# Mutating a minibinder against Eae-like protein

The target is Eae-like protein, possibly a single domain of it.

Target sequence: MVLASDYAELEAKCAALAADNDKAMESLKQGDAVVKLAHEKFSVLAAENETLKYQEPKLAAMMSCLDAFYAEDDVPERAMMAAYNILRKSVGTPATDAFLAEVRASARNEGINYAASRLAAAFNHGFLDKPVSEVLDVTRMILSAKEDLANNPLPADDGLSGEYAEKSIEEWETQLRKGAKS

Starting binder sequence: MSELSDEEKVRLFEEFIELMKRSRPKGMSYAEALQEFLLSLYRRKWPKRFTPEVKERLLRKFLGR

The two are predicted to dock like this:
Amino acid sequence: MVLASDYAELEAKCAALAADNDKAMESLKQGDAVVKLAHEKFSVLAAENETLKYQEPKLAAMMSCLDAFYAEDDVPERAMMAAYNILRKSVGTPATDAFLAEVRASARNEGINYAASRLAAAFNHGFLDKPVSEVLDVTRMILSAKEDLANNPLPADDGLSGEYAEKSIEEWETQLRKGAKS
Amino acid sequence: MSELSDEEKVRLFEEFIELMKRSRPKGMSYAEALQEFLLSLYRRKWPKRFTPEVKERLLRKFLGR
């Protein structure tokens, strides 16, 4: 014999289990989508690798190859191998170079994000006694470096490099020493 | 006849690029296209010495058998 309250409780438990099952199914669908996306990305990378097999050598490398081939008059096999080695070694890796440039840009941006987050955290934890508007402006300025560096390659070592920041610190420390003596 | 002008070198470069473009749909790799190109240079420089036996020997040497 089942009371009406017992039936209602069973219905609530069944609904909760159904909701849990729906969440689990959605998580599996999202996991499947990630696997499919990974397969698509690997297929694109495989196509790029196949394209690299057919990358054109540079004209300068071909000129060197031909010079080496025709410099050898007596031993045809030596001419063949000299030319082959020059031209085989001269094929660039443009997709690899582009990939490394993307990794460097990503690592650069992560460093900028980390620095800005440390400043924000220092302010939020009370380590900086400054108006929030000033911290906001400086934090935004640091984050904007991501776009600046993407559009304008890193300048010479005397610009906004780490050396500039270190030199500024040295100068400020010198000023503090002079102020303490005077 | 062993010296090439810069114009002849550029023409040979263009021939290699066209060889690679034609070979790509046939599944020929860069290494295979390079071997074909160098064999054509061998034939041009030493036409009397370019026999089927020499061609097979050179292909084995390139493959590192």
């Amino acid at each position: 014999m089942v009371l009406a309250s017992d039936y209602a409780e069973l219905e609530a438990k069944c609904a909760a289990l159904a909701a849990d099952n729906d969440k689990a199914m959605e998580s599996l669908k999202q996991g499947d989508a990630v696997v499919k996306l990974a397969h698509e990305k690997f297929s694109v990378l495989a196509a790029e690798n196949e394209t690299l097999k057919y990358q054109e050598p540079k004209l300068a490398a071909m000129m060197s190859c031909l010079d080496a081939f025709y410099a050898e008059d007596d031993v045809p096999e030596r001419a063949m191998m000299a030319a082959y080695n020059i031209l085989r070694k001269s094929v660039g890796t443009p997709a690899t170079d582009a990939f490394l440039a993307e990794v460097r840009a990503s690592a650069r941006n992560e460093g900028i994000n980390y620095a800005a987050s440390r400043l924000a955290a220092a302010f939020n934890h009370g380590f900086l006694d400054k108006p929030v508007s000033e911290v906001l402006d400086v934090t935004r300025m640091i984050l904007s470096a991501k776009e600046d560096l993407a559009n304008n390659p890193l300048p010479a070592d005397d610009g906004l490099s780490g050396e500039y920041a270190e030199k500024s610190i040295e100068e400020w420390e010198t000023q503090l020493r002079k102020g303490a003596k005077s | 006849m062993s010296e090439l002008s810069d114009e002849e070198k550029v023409r040979l470069f263009e021939e290699f690029i066209e060889l690679m473009k034609r070979s790509r749909p046939k599944g020929m790799s860069y290494a295979e296209a390079l071997q074909e190109f160098l064999l054509s240079l061998y034939r041009r420089k030493w036409p009397k010495r370019f026999t089927p036996e020499v061609k097979e020997r050179l292909l084995r040497k390139f493959l590192g058998r």

All structures and changes in binding described here are computed, and none has been confirmed by measurement.

## Step 1

What p.Lys45Trp is predicted to do to binding, relative to the starting design, is reduce it. The binder's Lys45, in helix 2, lies against target Phe69 and Tyr70, hydrogen-bonds to their backbone and that of Glu72, and forms a salt bridge with Asp73. The variant cannot be placed reliably, plausibly because tryptophan lacks the flexible, charged tip this site suits. Lysine stays.

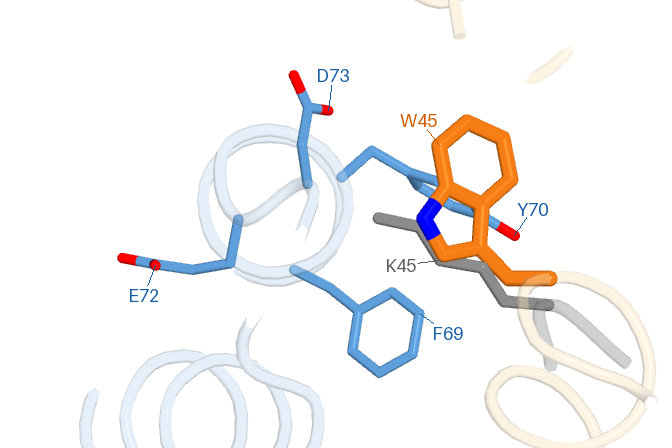
p.Lys45Trp beside target Phe69, Tyr70, Glu72 and Asp73, with the old side chain gray, the new one orange and target residues blue. Each close-up shows one of several predicted models, with close polar atoms joined by dashes; the discussion ignores those that don't recur across predictions.

## Step 2

The predicted effect of p.Leu19Glu/p.Lys45Arg is that binding gets neither stronger nor weaker. Binder position 19, in helix 1, has no lasting hold on the target with either residue. Arg45, also long and positive, reproduces lysine's interactions, although the binder's Trp46 loses touch with target Asp73. The working design is unchanged.

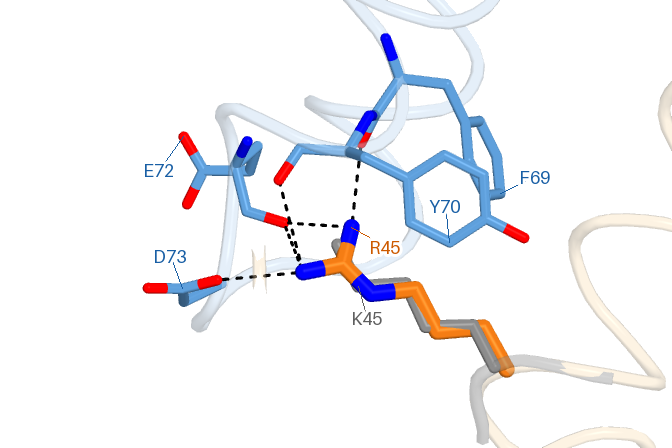
p.Lys45Arg beside target Phe69, Tyr70, Glu72 and Asp73.

## Step 3

Should p.Leu4Tyr/p.Gln35Trp/p.Leu38Asp/p.Trp46Asn be adopted, the target is expected to be held more weakly. In the working design, loop residue Leu4 meets target Tyr70, and Gln35 grazes Tyr84. Binder Leu38, in helix 2, covers target Met80, Ala83 and Tyr84, while loop residue Trp46 spans Phe69, Asp73, Pro76 and Ala79. The variant's placement is uncertain. Polar replacements for Leu38 and Trp46 are plausible culprits, but neither is tested alone. The set is dropped.

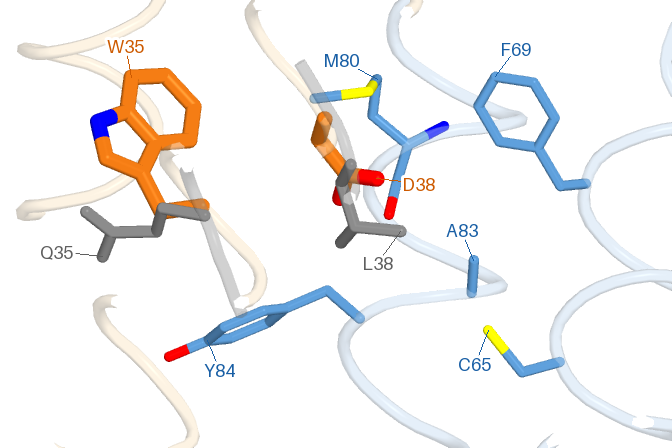
p.Leu38Asp and p.Gln35Trp, overlaid on the earlier design's pose, near target Phe69, Met80, Ala83 and Tyr84.

## Step 4

What p.Phe13Tyr/p.Ala31Tyr does to predicted binding is improve it. In binder helix 1, Tyr13 keeps phenylalanine's contacts with target Pro57, Lys58, Leu59 and Met62, and adds a hydrogen bond to the Pro57 backbone. In helix 2, Tyr31 reaches target Leu52 and Arg88, where alanine had no stable partner. Binder Val10 also picks up target Leu59, while binder Tyr30 loses side-chain contact with Lys53. Either tyrosine could account for the gain, and both enter the working design.

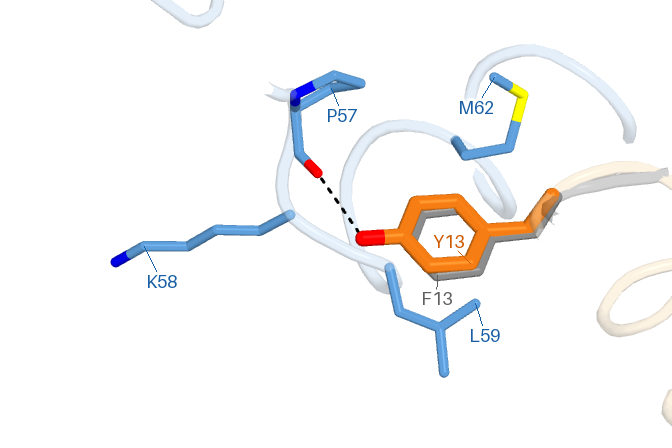
p.Phe13Tyr near target Pro57, Lys58, Leu59 and Met62, with the old binder overlaid on the new pose.

## Step 5

The likely effect of p.Tyr13Val is that modelled binding gets weaker. Valine still touches target Leu59 and Met62 but loses Pro57, Lys58 and the hydrogen bond. Binder Asp6, Val10 and Ile17 also lose contacts, and new ones elsewhere do not compensate. Since phenylalanine and tyrosine both span this patch, an aromatic ring's reach appears to matter. Tyr13 stays.

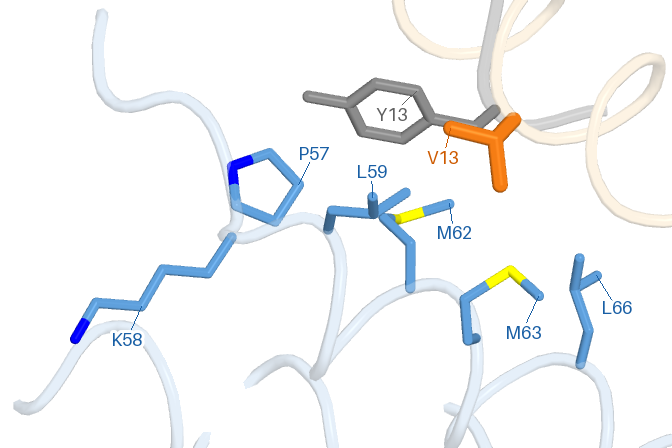
p.Tyr13Val near target Pro57, Lys58, Leu59 and Met62.

## Step 6

Should p.Phe16Lys/p.Lys45Phe be adopted, the target is predicted to be held far more weakly. Binder Phe16, in helix 1, normally rests against target Pro57 and Met62. The pair puts a charge on that nonpolar patch while removing the one facing target Asp73. No dependable binding arrangement emerges, and either change could be responsible. Neither is kept.

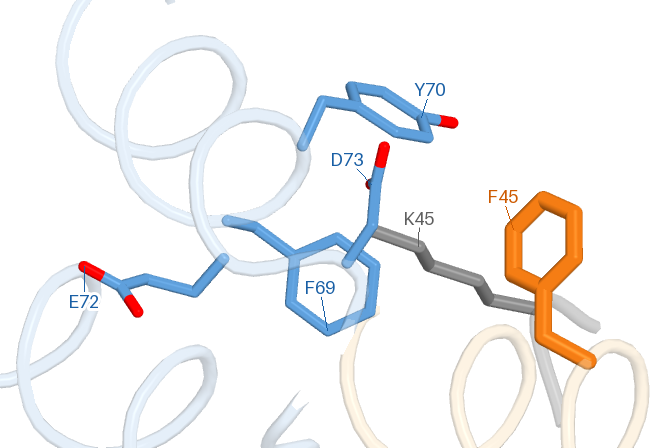
p.Lys45Phe beside target Phe69, Tyr70, Glu72 and Asp73.

## Step 7

What p.Ser2Ile/p.Val10Ile/p.Phe37Arg/p.Arg57Asn does to computed binding is reduce it sharply. Beforehand, the binder's Ser2 skims target Tyr70 and its Val10 touches Leu59. Its Phe37, in helix 2, meets target Met62, and its Arg57, in helix 3, pairs with Glu77. The new complex is too uncertain to interpret, though burying arginine and giving up a salt bridge could both be costly. The working design stands.

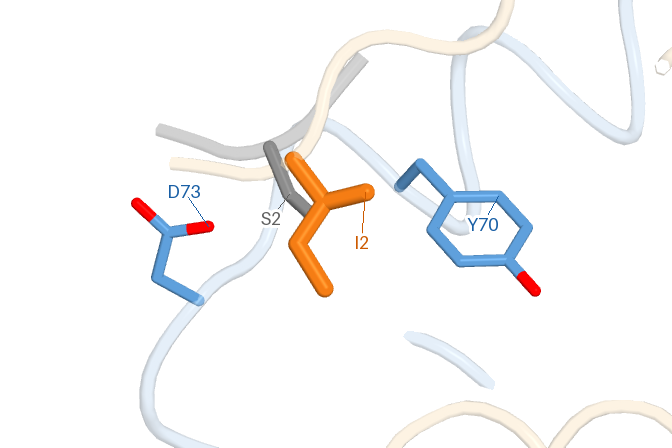
p.Ser2Ile near target Tyr70 and Asp73.

## Step 8

The predicted effect of p.Phe37Leu/p.Lys45Gln is that binding gets weaker. Leucine offers target Met62 less surface than phenylalanine, and glutamine can donate hydrogen bonds but cannot form a salt bridge with target Asp73. With no trustworthy model of the complex, these remain possible explanations only. Both mutations are discarded.

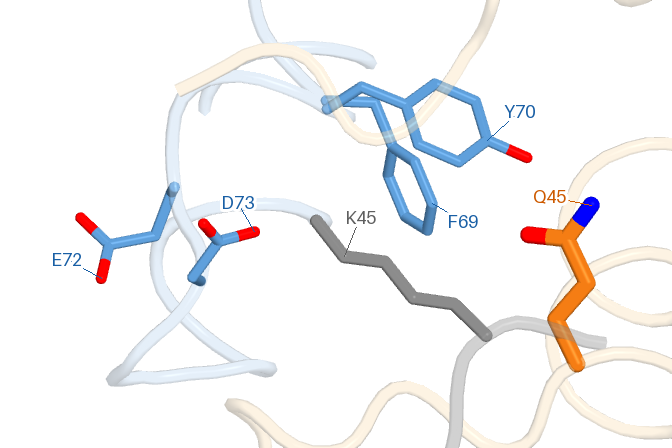
p.Lys45Gln, overlaid on the earlier design's pose, beside target Phe69, Tyr70, Glu72 and Asp73.

## Step 9

Should p.Arg65Gln be adopted, the target is expected to be held more tightly. Arginine at the binder's C-terminus has no settled partner, whereas glutamine lies against target Met81, Tyr84 and Arg88 and hydrogen-bonds to Asn85. Binder Gln35 also gains a hydrogen bond to target Tyr84, and binder Lys61 meets Met81. A neutral amide probably sits more easily beside the target's Arg88 than another positive side chain. Gln65 joins the working design.

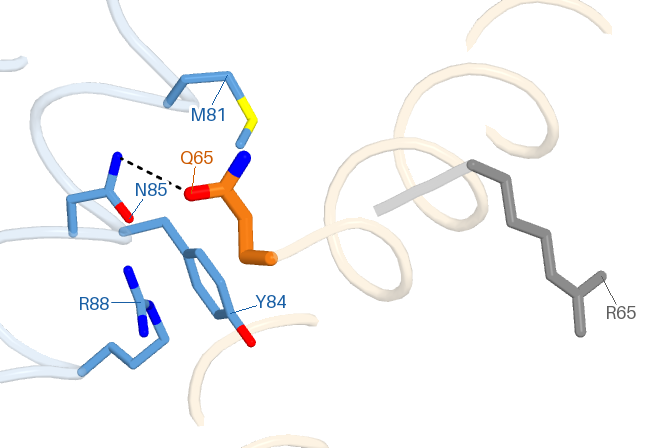
p.Arg65Gln near target Met81, Tyr84, Asn85 and Arg88, with the old binder overlaid on the new pose.

## Step 10

What p.Met28Leu/p.Leu34Ala does to modelled binding is improve it. Binder loop position 28 only brushes target Lys53 before and after, and Ala34 in helix 2 retains leucine's contacts with Tyr84 and Leu87. The gains lie nearby: binder Tyr30 hydrogen-bonds to target Ser90, Tyr31 reaches Val91, and Leu38 reaches Leu87. A smaller residue at 34 may let the helix settle closer, though its effect is not isolated. Both mutations are carried forward.

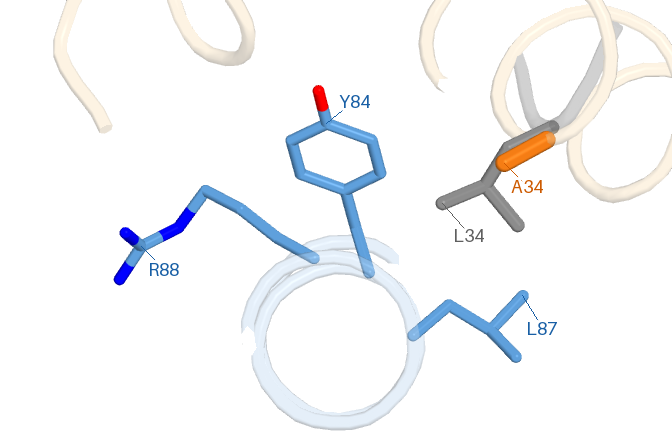
p.Leu34Ala near target Tyr84, Leu87 and Arg88.

## Step 11

The likely effect of p.Lys45Arg/p.Lys61Val is that predicted binding gets weaker. Arg45 keeps the salt bridge to target Asp73 and adds backbone hydrogen bonds. In binder helix 3, Val61 still touches target Met81 but gives up lysine's salt bridge with Glu77. Binder Trp46, Leu58 and Gln65 also lose contacts. Because Arg45 was tolerated in step 2, suspicion falls mainly on Val61. Both lysines stay.

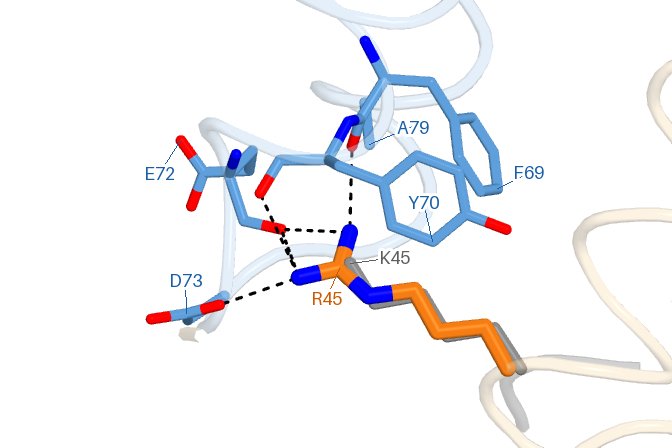
p.Lys45Arg beside target Phe69, Tyr70, Glu72 and Asp73.

## Step 12

Should p.Tyr31Val/p.Lys61Glu be adopted, the target is predicted to be held more weakly. Val31 touches target Tyr84 in place of the Leu52, Arg88 and Val91 that tyrosine reaches. Glu61 brings a like charge toward target Glu77 and scarcely engages it or Met81. Binder Ala34 and Gln65 lose contacts too. Lost reach and repulsion may both contribute, and the pair is dropped.

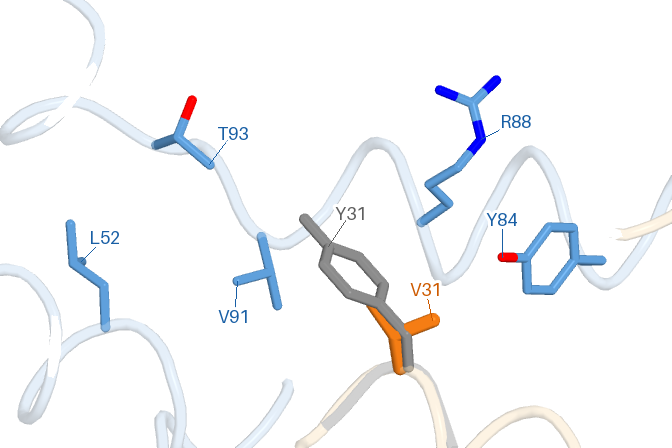
p.Tyr31Val near target Leu52, Tyr84, Arg88 and Val91.

## Step 13

What p.Tyr30Trp/p.Tyr31Trp does to computed binding is reduce it. Binder Tyr30, in helix 2, sits among target Leu52, Pro57, Leu87 and Val91, hydrogen-bonding to Ser90 and the Leu87 backbone. Trp30 spreads more widely and bonds to the Leu52 and Lys53 backbone, but loses both of those hydrogen bonds. Trp31 trades its partners for target Lys53, and binder Tyr13 and Ala34 lose contacts. The larger rings seem to disturb the fit, so the tyrosines stay.

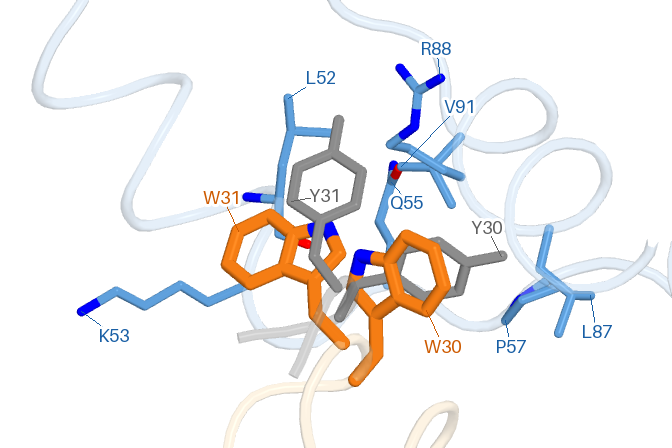
p.Tyr30Trp and p.Tyr31Trp near target Leu52, Lys53, Pro57, Leu87, Arg88 and Val91.

## Step 14

The predicted effect of p.Trp46Pro/p.Gln65Arg is that binding gets much weaker. Proline gives up tryptophan's coverage of target Phe69, Asp73 and Pro76 and merely grazes Tyr70. Neighboring binder Lys45 stops resting against target Phe69 and Tyr70, despite some new contacts nearby. Arg65 again finds no lasting partner. That reversal of step 9 probably explains part of the loss, and the altered loop may add to it. Neither is kept.

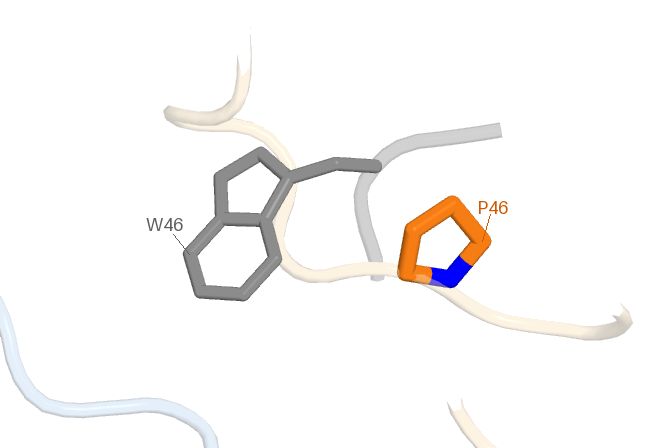
p.Trp46Pro, with the old binder overlaid on the new pose and no target residue close enough to draw.

## Step 15

Should p.Ala34Asp/p.Lys45Val/p.Leu58Gly/p.Phe62Met be adopted, the target is expected to be held far more weakly. Asp34 gains a salt bridge with target Arg88, but Val45 loses the one with Asp73 and the hydrogen bond to Glu72. In binder helix 3, Gly58 all but abandons target Glu77 and Met80, and Met62 loses Met81. Binder Tyr30 also parts from target Pro57 and Leu87. The new charge pair apparently cannot offset such widespread losses, and the set is dropped.

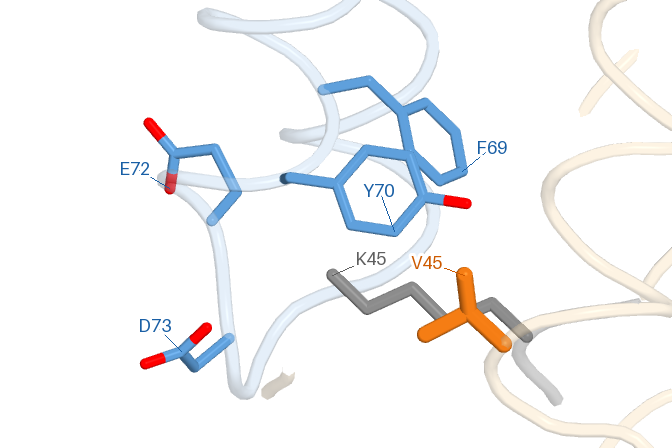
p.Lys45Val beside target Phe69, Tyr70, Glu72 and Asp73.

## Step 16

What p.Asp6Ser/p.Arg24Tyr/p.Phe37Gln/p.Phe62Ser does to predicted binding is reduce it greatly. Tyr24, in binder helix 1, keeps target Tyr54 and adds contact and a backbone hydrogen bond with Lys53. However, Ser6, Gln37 and Ser62 retain only glancing contact with target Met63, Met62 and Tyr84, respectively, and binder Tyr30 and Gln35 lose hydrogen bonds. Removing aromatic cover from the target's methionines is a plausible cause, though unisolated. The working design stands.

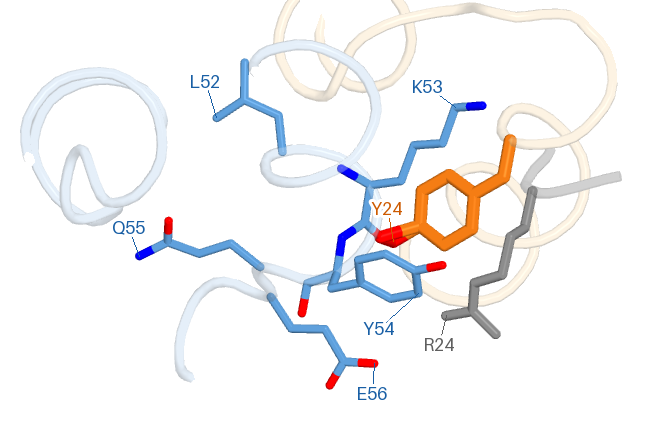
p.Arg24Tyr near target Leu52, Lys53, Tyr54, Gln55 and Glu56.

## Step 17

The likely effect of p.Phe37Leu/p.Lys61Asn is that modelled binding gets weaker. Leu37 still meets target Met62, but short, neutral Asn61 loses the Glu77 salt bridge and hardly reaches Met81. Binder Leu38 and Leu39 lose target Leu87 and Met80, respectively. This fits the earlier results at 61, although Leu37 may share the blame. Both are discarded.

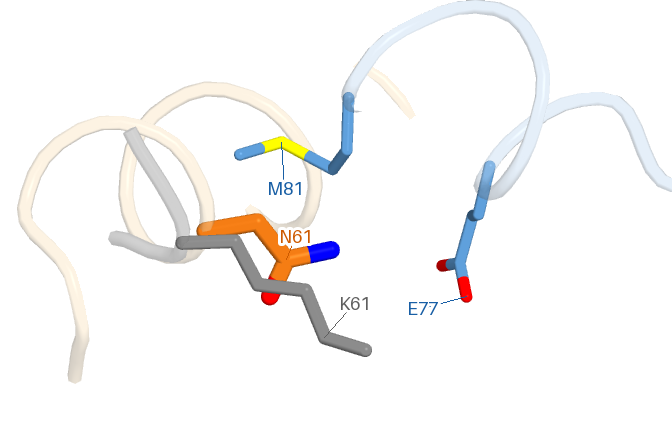
p.Lys61Asn near target Glu77 and Met81.

## Step 18

Should p.Met1Ser/p.Ile17Val/p.Met20Val/p.Ser40Ala be adopted, the target is predicted to be held more tightly. In binder helix 1, positions 17 and 20 both shift from target Glu56 to Pro57, whose nonpolar ring may suit compact valines. Ser1 gives up methionine's faint contact with target Tyr70. Position 40 stays clear of the target, though alanine could stabilize helix 2. No mutation can be credited alone, and all are kept.

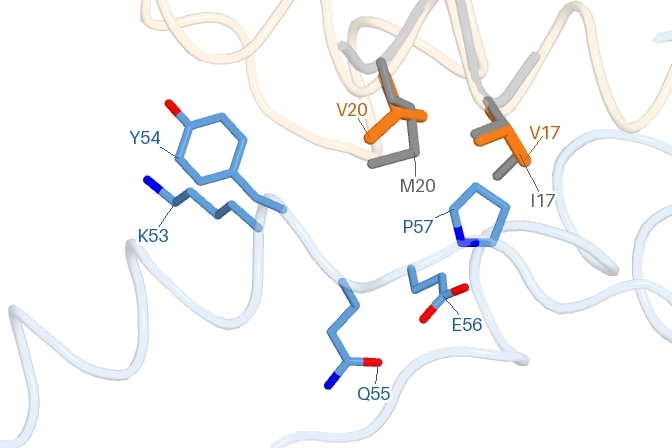
p.Met20Val and p.Ile17Val near target Tyr54, Gln55, Glu56 and Pro57.

## The final design

The best design combines steps 4, 9, 10 and 18. It is predicted to bind far better than the starting design, with a confidently modelled interface.

Final binder sequence: SSELSDEEKVRLYEEFVELVKRSRPKGLSYYEAAQEFLLALYRRKWPKRFTPEVKERLLRKFLGQ

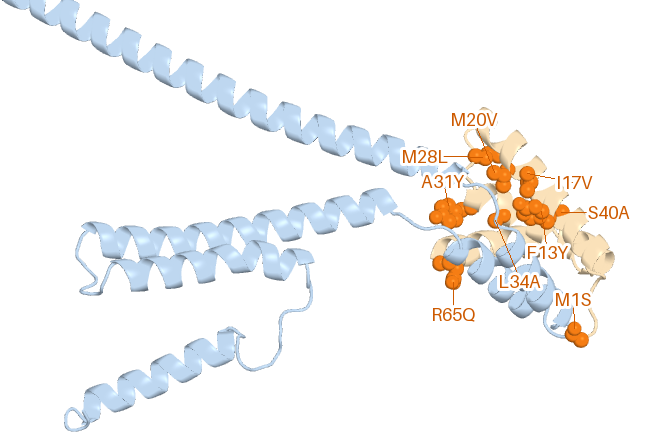
The final complex, with the target pale blue, the binder pale orange and side chains that differ from the start as orange spheres.

## What this target wants

The predictions favor broad nonpolar coverage. Binder Tyr13, Phe16, Val17, Val20 and Phe37 cover the target patch around Pro57 and Met62, with Tyr13 adding a backbone hydrogen bond. Binder Leu38, Leu58 and Phe62 cover the helix bearing target Met80 and Tyr84, while Trp46 covers Phe69 and Pro76. Tyrosines at binder positions 30 and 31 and a small residue at 34 suit the surface around target Leu87 and Val91.

Around these patches, the predictions favor long, positive side chains: lysine or arginine at binder position 45 for target Asp73, and lysine at 61 for Glu77. At binder position 65, near target Asn85 and Arg88, they favor neutral glutamine over arginine.

They argue against shrinking the ring at 13, removing the positive charge at 45 or 61, placing tryptophans at both 30 and 31, and putting polar residues on the nonpolar patches. Only the changes at 13, 45 and 65 are tested singly, so the other preferences are less certain.